Student: The target is nucleoside 2-deoxyribosyltransferase from Burkholderiaceae.

Target sequence: MKLYIAGPMSNLPELNFPAFYAEAARLRALGFEIVNPAEVDVGPNPTWLSCMRADIKVLVDCDGIALLPGWEKSPGATLEHTIARGLGLRVMQALHIVGLAGEIPVIAQEAIVEIIEEIESGASEQIAEAQ

Starting minibinder: QLLNFTREQYEIRVRRVQEDLPHALRHIDARRGRLGAEMTERIRAHVTAAHAAIIEQLERDLREQEARQ

Co-folded model of the target and the binder:
Amino acid sequence: MKLYIAGPMSNLPELNFPAFYAEAARLRALGFEIVNPAEVDVGPNPTWLSCMRADIKVLVDCDGIALLPGWEKSPGATLEHTIARGLGLRVMQALHIVGLAGEIPVIAQEAIVEIIEEIESGASEQIAEAQ
Amino acid sequence: QLLNFTREQYEIRVRRVQEDLPHALRHIDARRGRLGAEMTERIRAHVTAAHAAIIEQLERDLREQEARQ
């Protein structure tokens, strides 16, 4: 199972890199394949947008997103969370991931597919509004 | 923790953490030009300490499992 780590980075001490690298190490030890955005090569003169584009390219190929504490106050992590939900990725709080990689179900993806199929069948304005 | 934590699982996870550390440090060092020397060294130290703390927690988990025997 391939997980993307999302959380606040800019405007924090040390760009919050220790939190990203620590969580990546912990989750890799549990057997997950991890995309750590602190490890993504963004070139010599990155901008917020060029970093976000690089990160989103790798996010869309992941199976889930692991959310670090404080992600709700981060524009980048909030955008990544929105994209992950829209793509049917598994959405998890990183702190709640304590089991082995093979124990994380893919059932949430099936629920998203059912919602999309209902929308495509024309039955779905009530579901979209509830969201 | 659907499965009991075994010495074999402990050894595998410790090896994974130990192998992860040099890769993490290489990525951090590659950013030295943007981060500066002082910030790079602080991040290296905190990441090294975090890897050690994961291994310490794994050791505690193994001791607790063996004590339940």

Tutor: Every structure and binding outcome here comes from a computer prediction, not a measurement.

Student: What happens when the binder gets Ile43→Val and Ile54→His?

Tutor: Computed binding drops sharply, so the starting design remains the incumbent. On the binder's second helix, Ile43 rests against target Glu14 and Phe17, and Ile54 against Ala25 and Arg26. Shortening one and making the other polar may cost hydrophobic contact, but the variant cannot be placed reliably on the target.

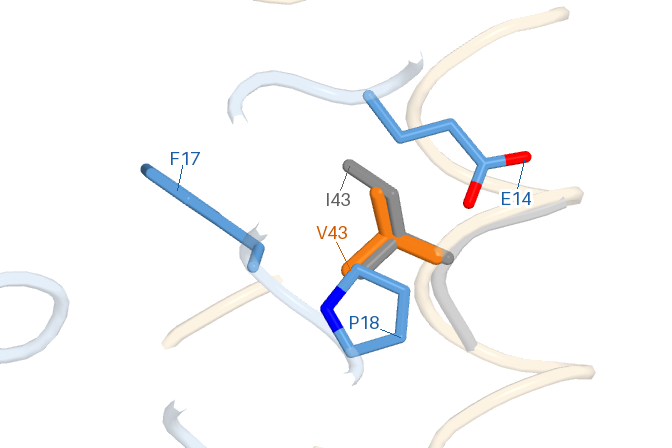
Ile43→Val overlaid on the incumbent's pose near target Glu14, Phe17 and Pro18, with the old side chain gray, the new one orange and target residues blue. The close-ups each come from a single predicted structure, whose polar contacts are dashed; the text goes by what most predictions agree on, which may be fewer bonds.

Student: How about Arg13→Val with Ile43→Met?

Tutor: That variant is predicted to bind far worse, with no trustworthy placement. Arg13, on the binder's first helix, lies against target Ala29. Valine may fall short of it, or flexible methionine may fit target Phe17 less snugly than isoleucine does.

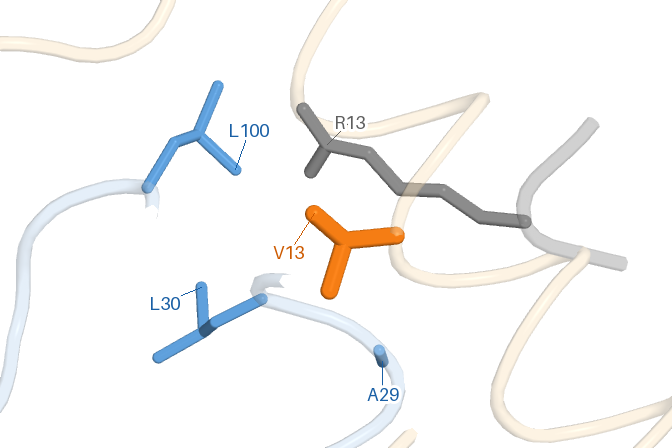
Arg13→Val beside target Ala29, Leu30 and Leu100.

Student: And His46→Tyr with Val47→Phe?

Tutor: The modelled interaction gets much weaker. In the incumbent, His46 hydrogen-bonds to target Glu14 and touches Pro18, while Val47 meets Tyr21. Larger aromatic side chains may crowd this stretch of the target, though their positions are too uncertain to tell.

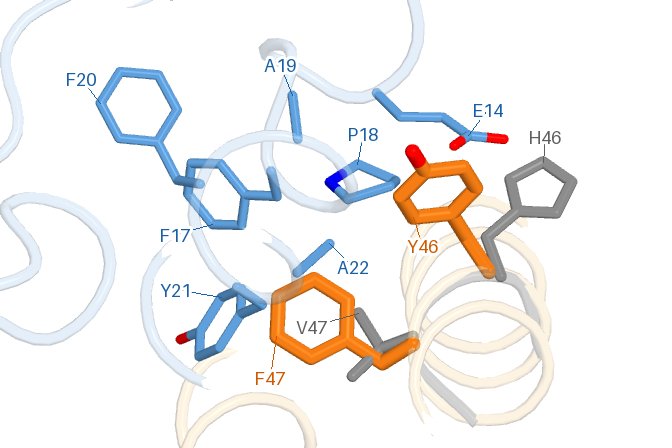
His46→Tyr and Val47→Phe overlaid on the incumbent's pose near target Glu14, Pro18 and Tyr21.

Student: What do Asp20→Ile and His51→Ile do?

Tutor: They are expected to hurt badly, and no dependable complex emerges. Both original residues contact target Ala25, and Asp20 also forms a salt bridge with Arg28 on the same target helix. Isoleucine cannot pair with that positive charge, which may explain part of the loss.

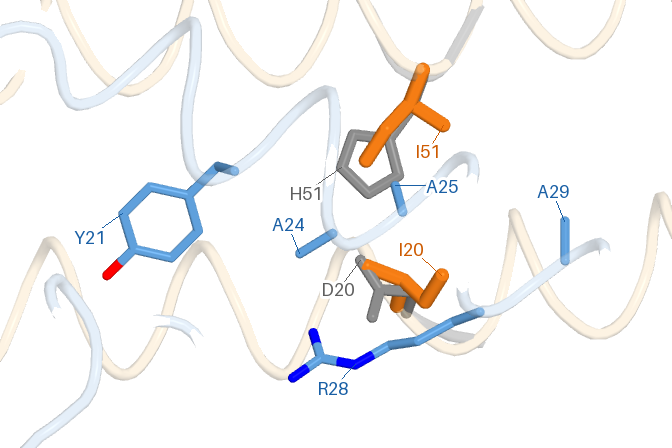
Asp20→Ile and His51→Ile overlaid on the incumbent's pose near target Tyr21, Ala25 and Arg28.

Student: Suppose the changes are Asp20→Ser and Met39→Ser.

Tutor: The variant is far inferior by the score, and its placement is unresolved. Serine at 20 is polar but offers target Arg28 no charge. At 39, it is probably too short to replace methionine against Glu14 in the target's loop.

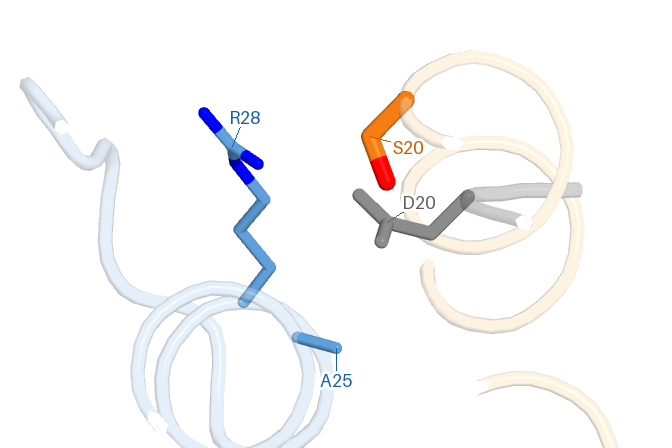
Asp20→Ser beside target Ala25 and Arg28.

Student: What about Asp20→Gly alone?

Tutor: Computed binding goes down steeply, leaving no reliable pose. Glycine removes the side chain that meets target Ala25 and Arg28. This isolates position 20 as important, though not the salt bridge itself, because glycine also tends to destabilize helices.

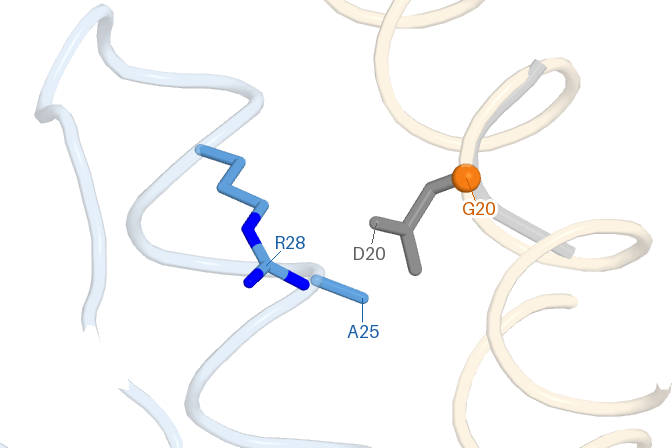
Asp20→Gly overlaid on the incumbent's pose beside target Ala25 and Arg28.

Student: And Asp20→Gln together with Ala24→Leu?

Tutor: This pair is predicted to bind much worse, and its contacts are uncertain. Glutamine lacks the charge for target Arg28, as does every replacement tried there. Binder Ala24 sits against target Tyr21, where leucine may be too bulky.

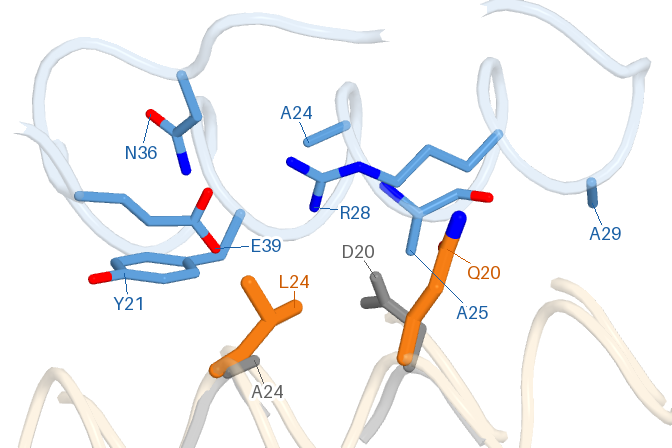
Asp20→Gln and Ala24→Leu overlaid on the incumbent's pose near target Tyr21, Ala25, Arg28 and Glu39.

Student: How does Leu2→Glu fare?

Tutor: It is inferior by the score, though less drastically. Neither residue keeps a steady contact with the target from this spot at the start of the first helix, so the contacts don't explain the decline.

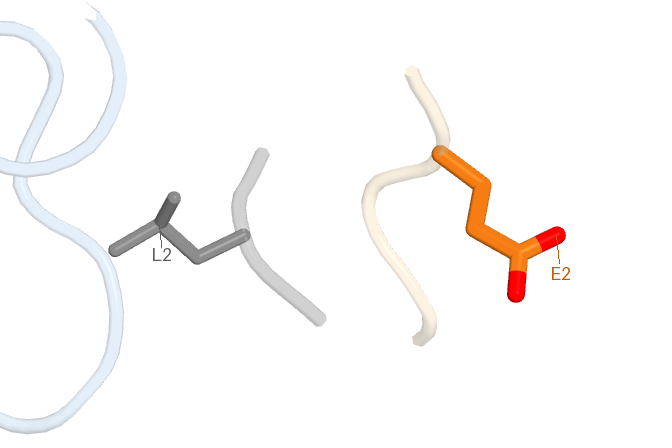
Leu2→Glu, with the incumbent overlaid on the new pose and no target residue near enough to draw.

Student: What does His27→Tyr do?

Tutor: It greatly weakens the modelled interaction. Binder His27 nestles against target Tyr21 and Glu39. Tyrosine is longer and hydrogen-bonds differently, so it may not fit there, but the variant gives no dependable structure to check.

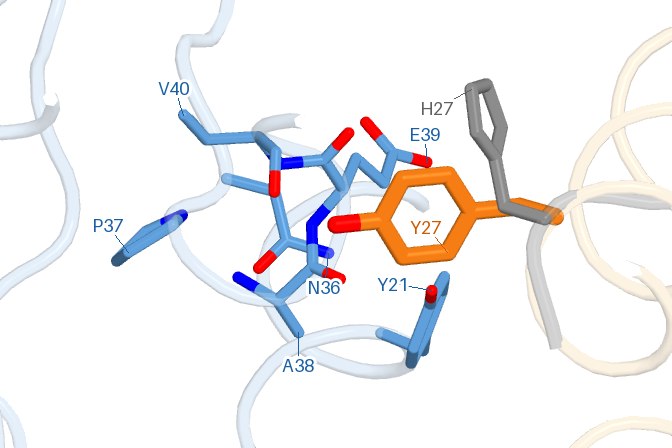
His27→Tyr overlaid on the incumbent's pose near target Tyr21, Ala38, Glu39 and Val40.

Student: What about Arg16→Tyr plus Ile54→Val?

Tutor: Together they are expected to hurt a great deal, and the binding arrangement becomes unclear. Binder Arg16 touches target Ala29 and hydrogen-bonds to its backbone, a geometry tyrosine may not reproduce. Valine at 54 also offers less surface to target Ala25 and Arg26.

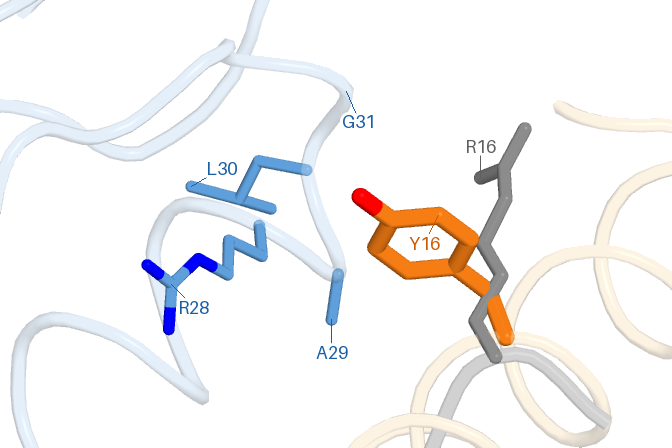
Arg16→Tyr near target Arg28, Ala29, Leu30 and Gly31.

Student: And Arg16→Val with Ala24→Arg?

Tutor: Computed binding falls a long way, with no credible pose, so the starting design is still the incumbent. Valine's side chain cannot hydrogen-bond to the backbone of target Ala29, and arginine may crowd target Tyr21. Either could be responsible.

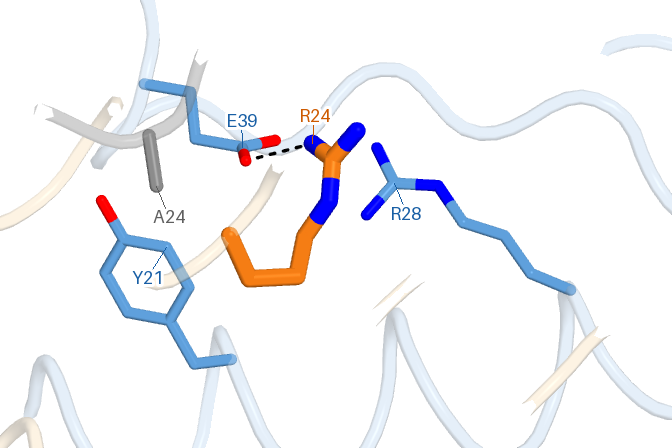
Ala24→Arg near target Tyr21, Arg28 and Glu39.

Student: What happens with Arg34→Tyr?

Tutor: It is predicted to bind far better and becomes the incumbent. Arg34, late in the binder's first helix, contacts target Pro46. Tyrosine keeps that contact and adds Leu15, so its flat ring plausibly suits these nonpolar loop residues better than a flexible, charged chain. Elsewhere, binder Arg31 gains contact with target Glu39, and Ile54 with target Ala22.

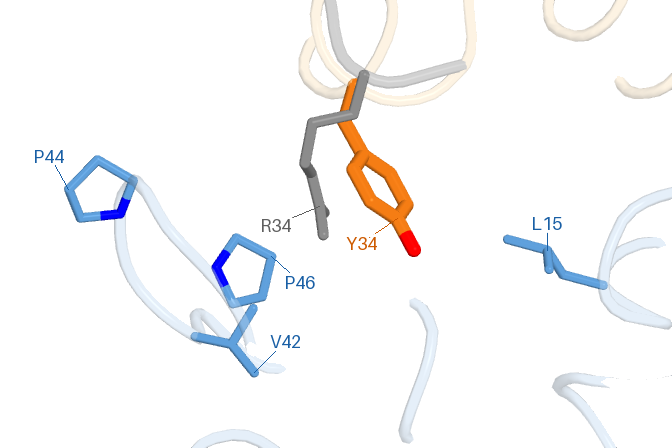
Arg34→Tyr near target Leu15, Val42, Pro44 and Pro46.

Student: With Tyr34 in place, what do Ala24→Leu and Ala50→Glu do?

Tutor: The modelled interaction gets far weaker, and the binder's position is no longer clear. Ala24 lies against target Tyr21, and Ala50 just grazes target Ala22. Small side chains may let the helices approach closely, which added bulk or charge could prevent.

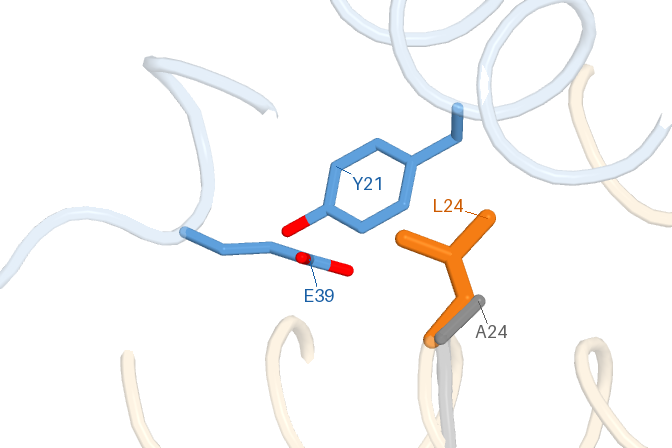
Ala24→Leu overlaid on the incumbent's pose beside target Tyr21 and Glu39.

Student: How about Ala24→Tyr and His46→Ile?

Tutor: By the score, that variant is greatly inferior, and it lacks a reliable placement. Isoleucine cannot keep histidine's hydrogen bond to target Glu14, and tyrosine may collide with target Tyr21. Every enlargement of binder Ala24 accompanies a large loss, but always alongside another change.

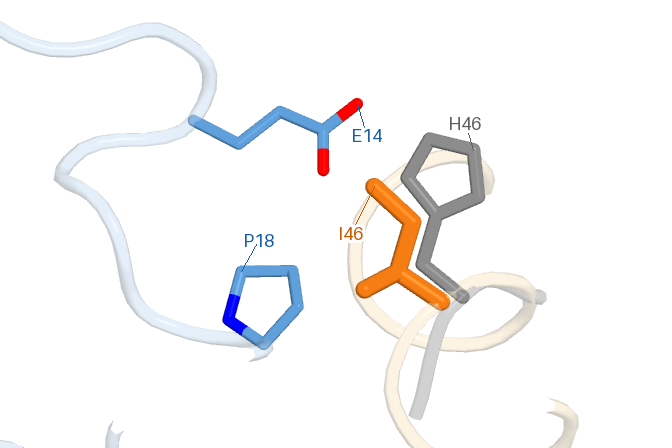
His46→Ile overlaid on the incumbent's pose beside target Glu14 and Pro18.

Student: And Gln9→Ile with His46→Gln?

Tutor: Computed binding goes up, and both changes join Tyr34 in the incumbent. Gln46 keeps the hydrogen bond to target Glu14 and the contact with Pro18, as suits an amide that can donate hydrogen bonds. Ile9, on the first helix, brushes target Ile115, whereas Gln9 has no steady partner. The pose also shifts, and binder Arg42 settles against target Glu14. Neither change can take the credit alone.

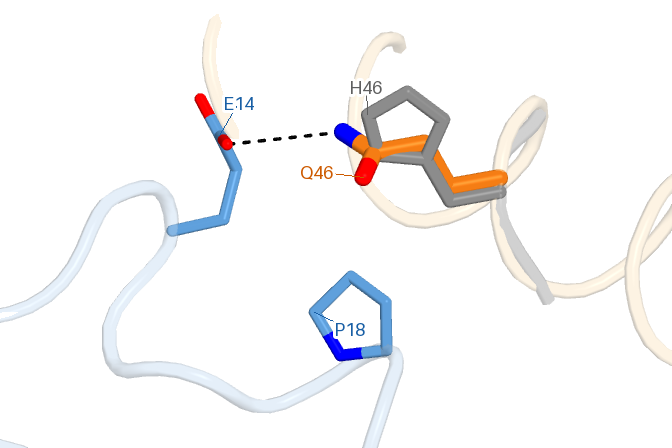
His46→Gln beside target Glu14 and Pro18, with the earlier binder overlaid on the new pose.

Student: What does Thr6→Val do?

Tutor: Predicted binding is about the same, so the incumbent keeps Thr6. Swapping a hydroxyl for a methyl probably matters little because neither side chain consistently reaches the target.

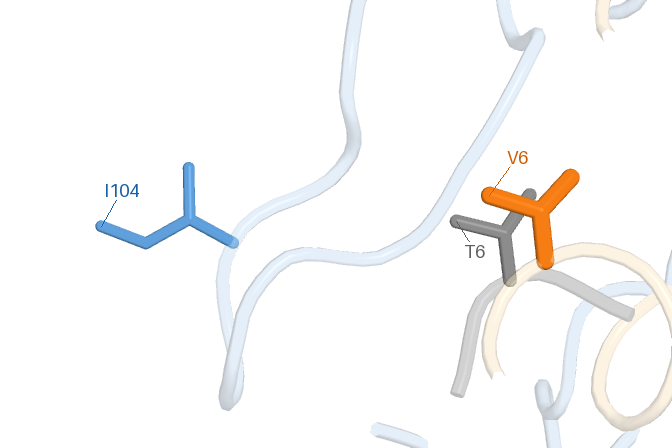
Thr6→Val near target Ile104.

Student: What about Ile9→Gln with Arg13→Ile?

Tutor: The variant is roughly level by the score, and the incumbent stays. Like arginine, Ile13 contacts target Ala29 and Leu30, and both it and Gln9 reach target Leu100. As the pose shifts, binder Leu3 meets target Val98, and Phe5 meets Leu30 and Gly99. However, binder Arg31 loses its hydrogen bond to the backbone of target Val40, and Ile54 loses Ala25. The gains and losses may cancel.

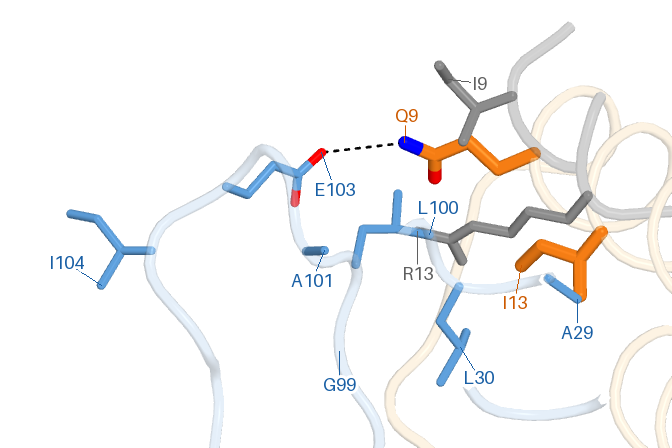
Arg13→Ile and Ile9→Gln near target Ala29, Leu30, Gly99 and Leu100.

Student: And Thr6→Ser?

Tutor: The modelled interaction is essentially unchanged, so the change is not kept. Threonine has no steady target contact, and serine only skims target Gly102, apparently too lightly to matter.

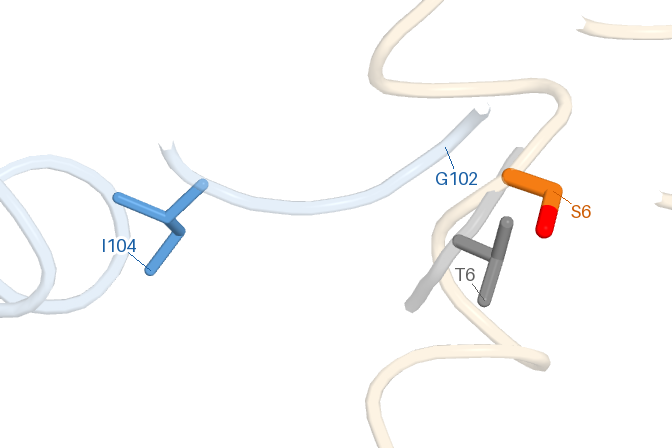
Thr6→Ser near target Gly102 and Ile104.

Student: Which design comes out best overall?

Tutor: The one carrying Gln9→Ile, Arg34→Tyr and His46→Gln. It is predicted to bind far better than the start, with a confidently modelled interface.

Its sequence: QLLNFTREIYEIRVRRVQEDLPHALRHIDARRGYLGAEMTERIRAQVTAAHAAIIEQLERDLREQEARQ

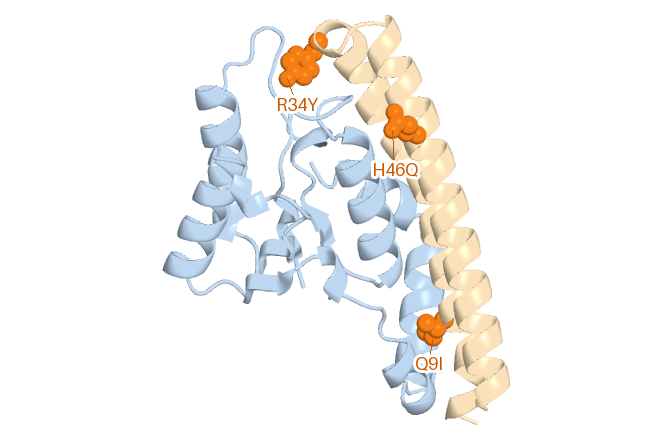
The final complex, with the target pale blue, the binder pale orange and the side chains that differ from the start as orange spheres.

Student: So what does this target want from a binder?

Tutor: The predictions favor a close fit along the target's helical stretch from Phe17 to Leu30. Binder Ala24, His27, Ile28 and Val47 gather around target Tyr21, Leu35 and Ile43 cover Phe17, and Ala50, His51 and Ile54 line the patch formed by target Ala22, Ala25 and Arg26. Histidine is preferred to tyrosine at 27. Small residues at 24 and 50 and branched hydrophobic ones at 43, 47 and 54 also look preferable, though that evidence comes from paired changes.

Around this core, the favored design has matched polar partners: Asp20 for target Arg28, Arg16 for the backbone of target Ala29, Arg31 for the target backbone from Ala38 to Val40, and Arg42 with Gln46 for target Glu14. The clearest predicted gain comes from tyrosine at 34, against target Leu15 and Pro46.

The predictions argue against removing the acid at 20, adding bulk around target Tyr21, or placing glutamate at 2. They are more permissive at binder positions 6 and 9, where extra contacts need not bring stronger computed binding.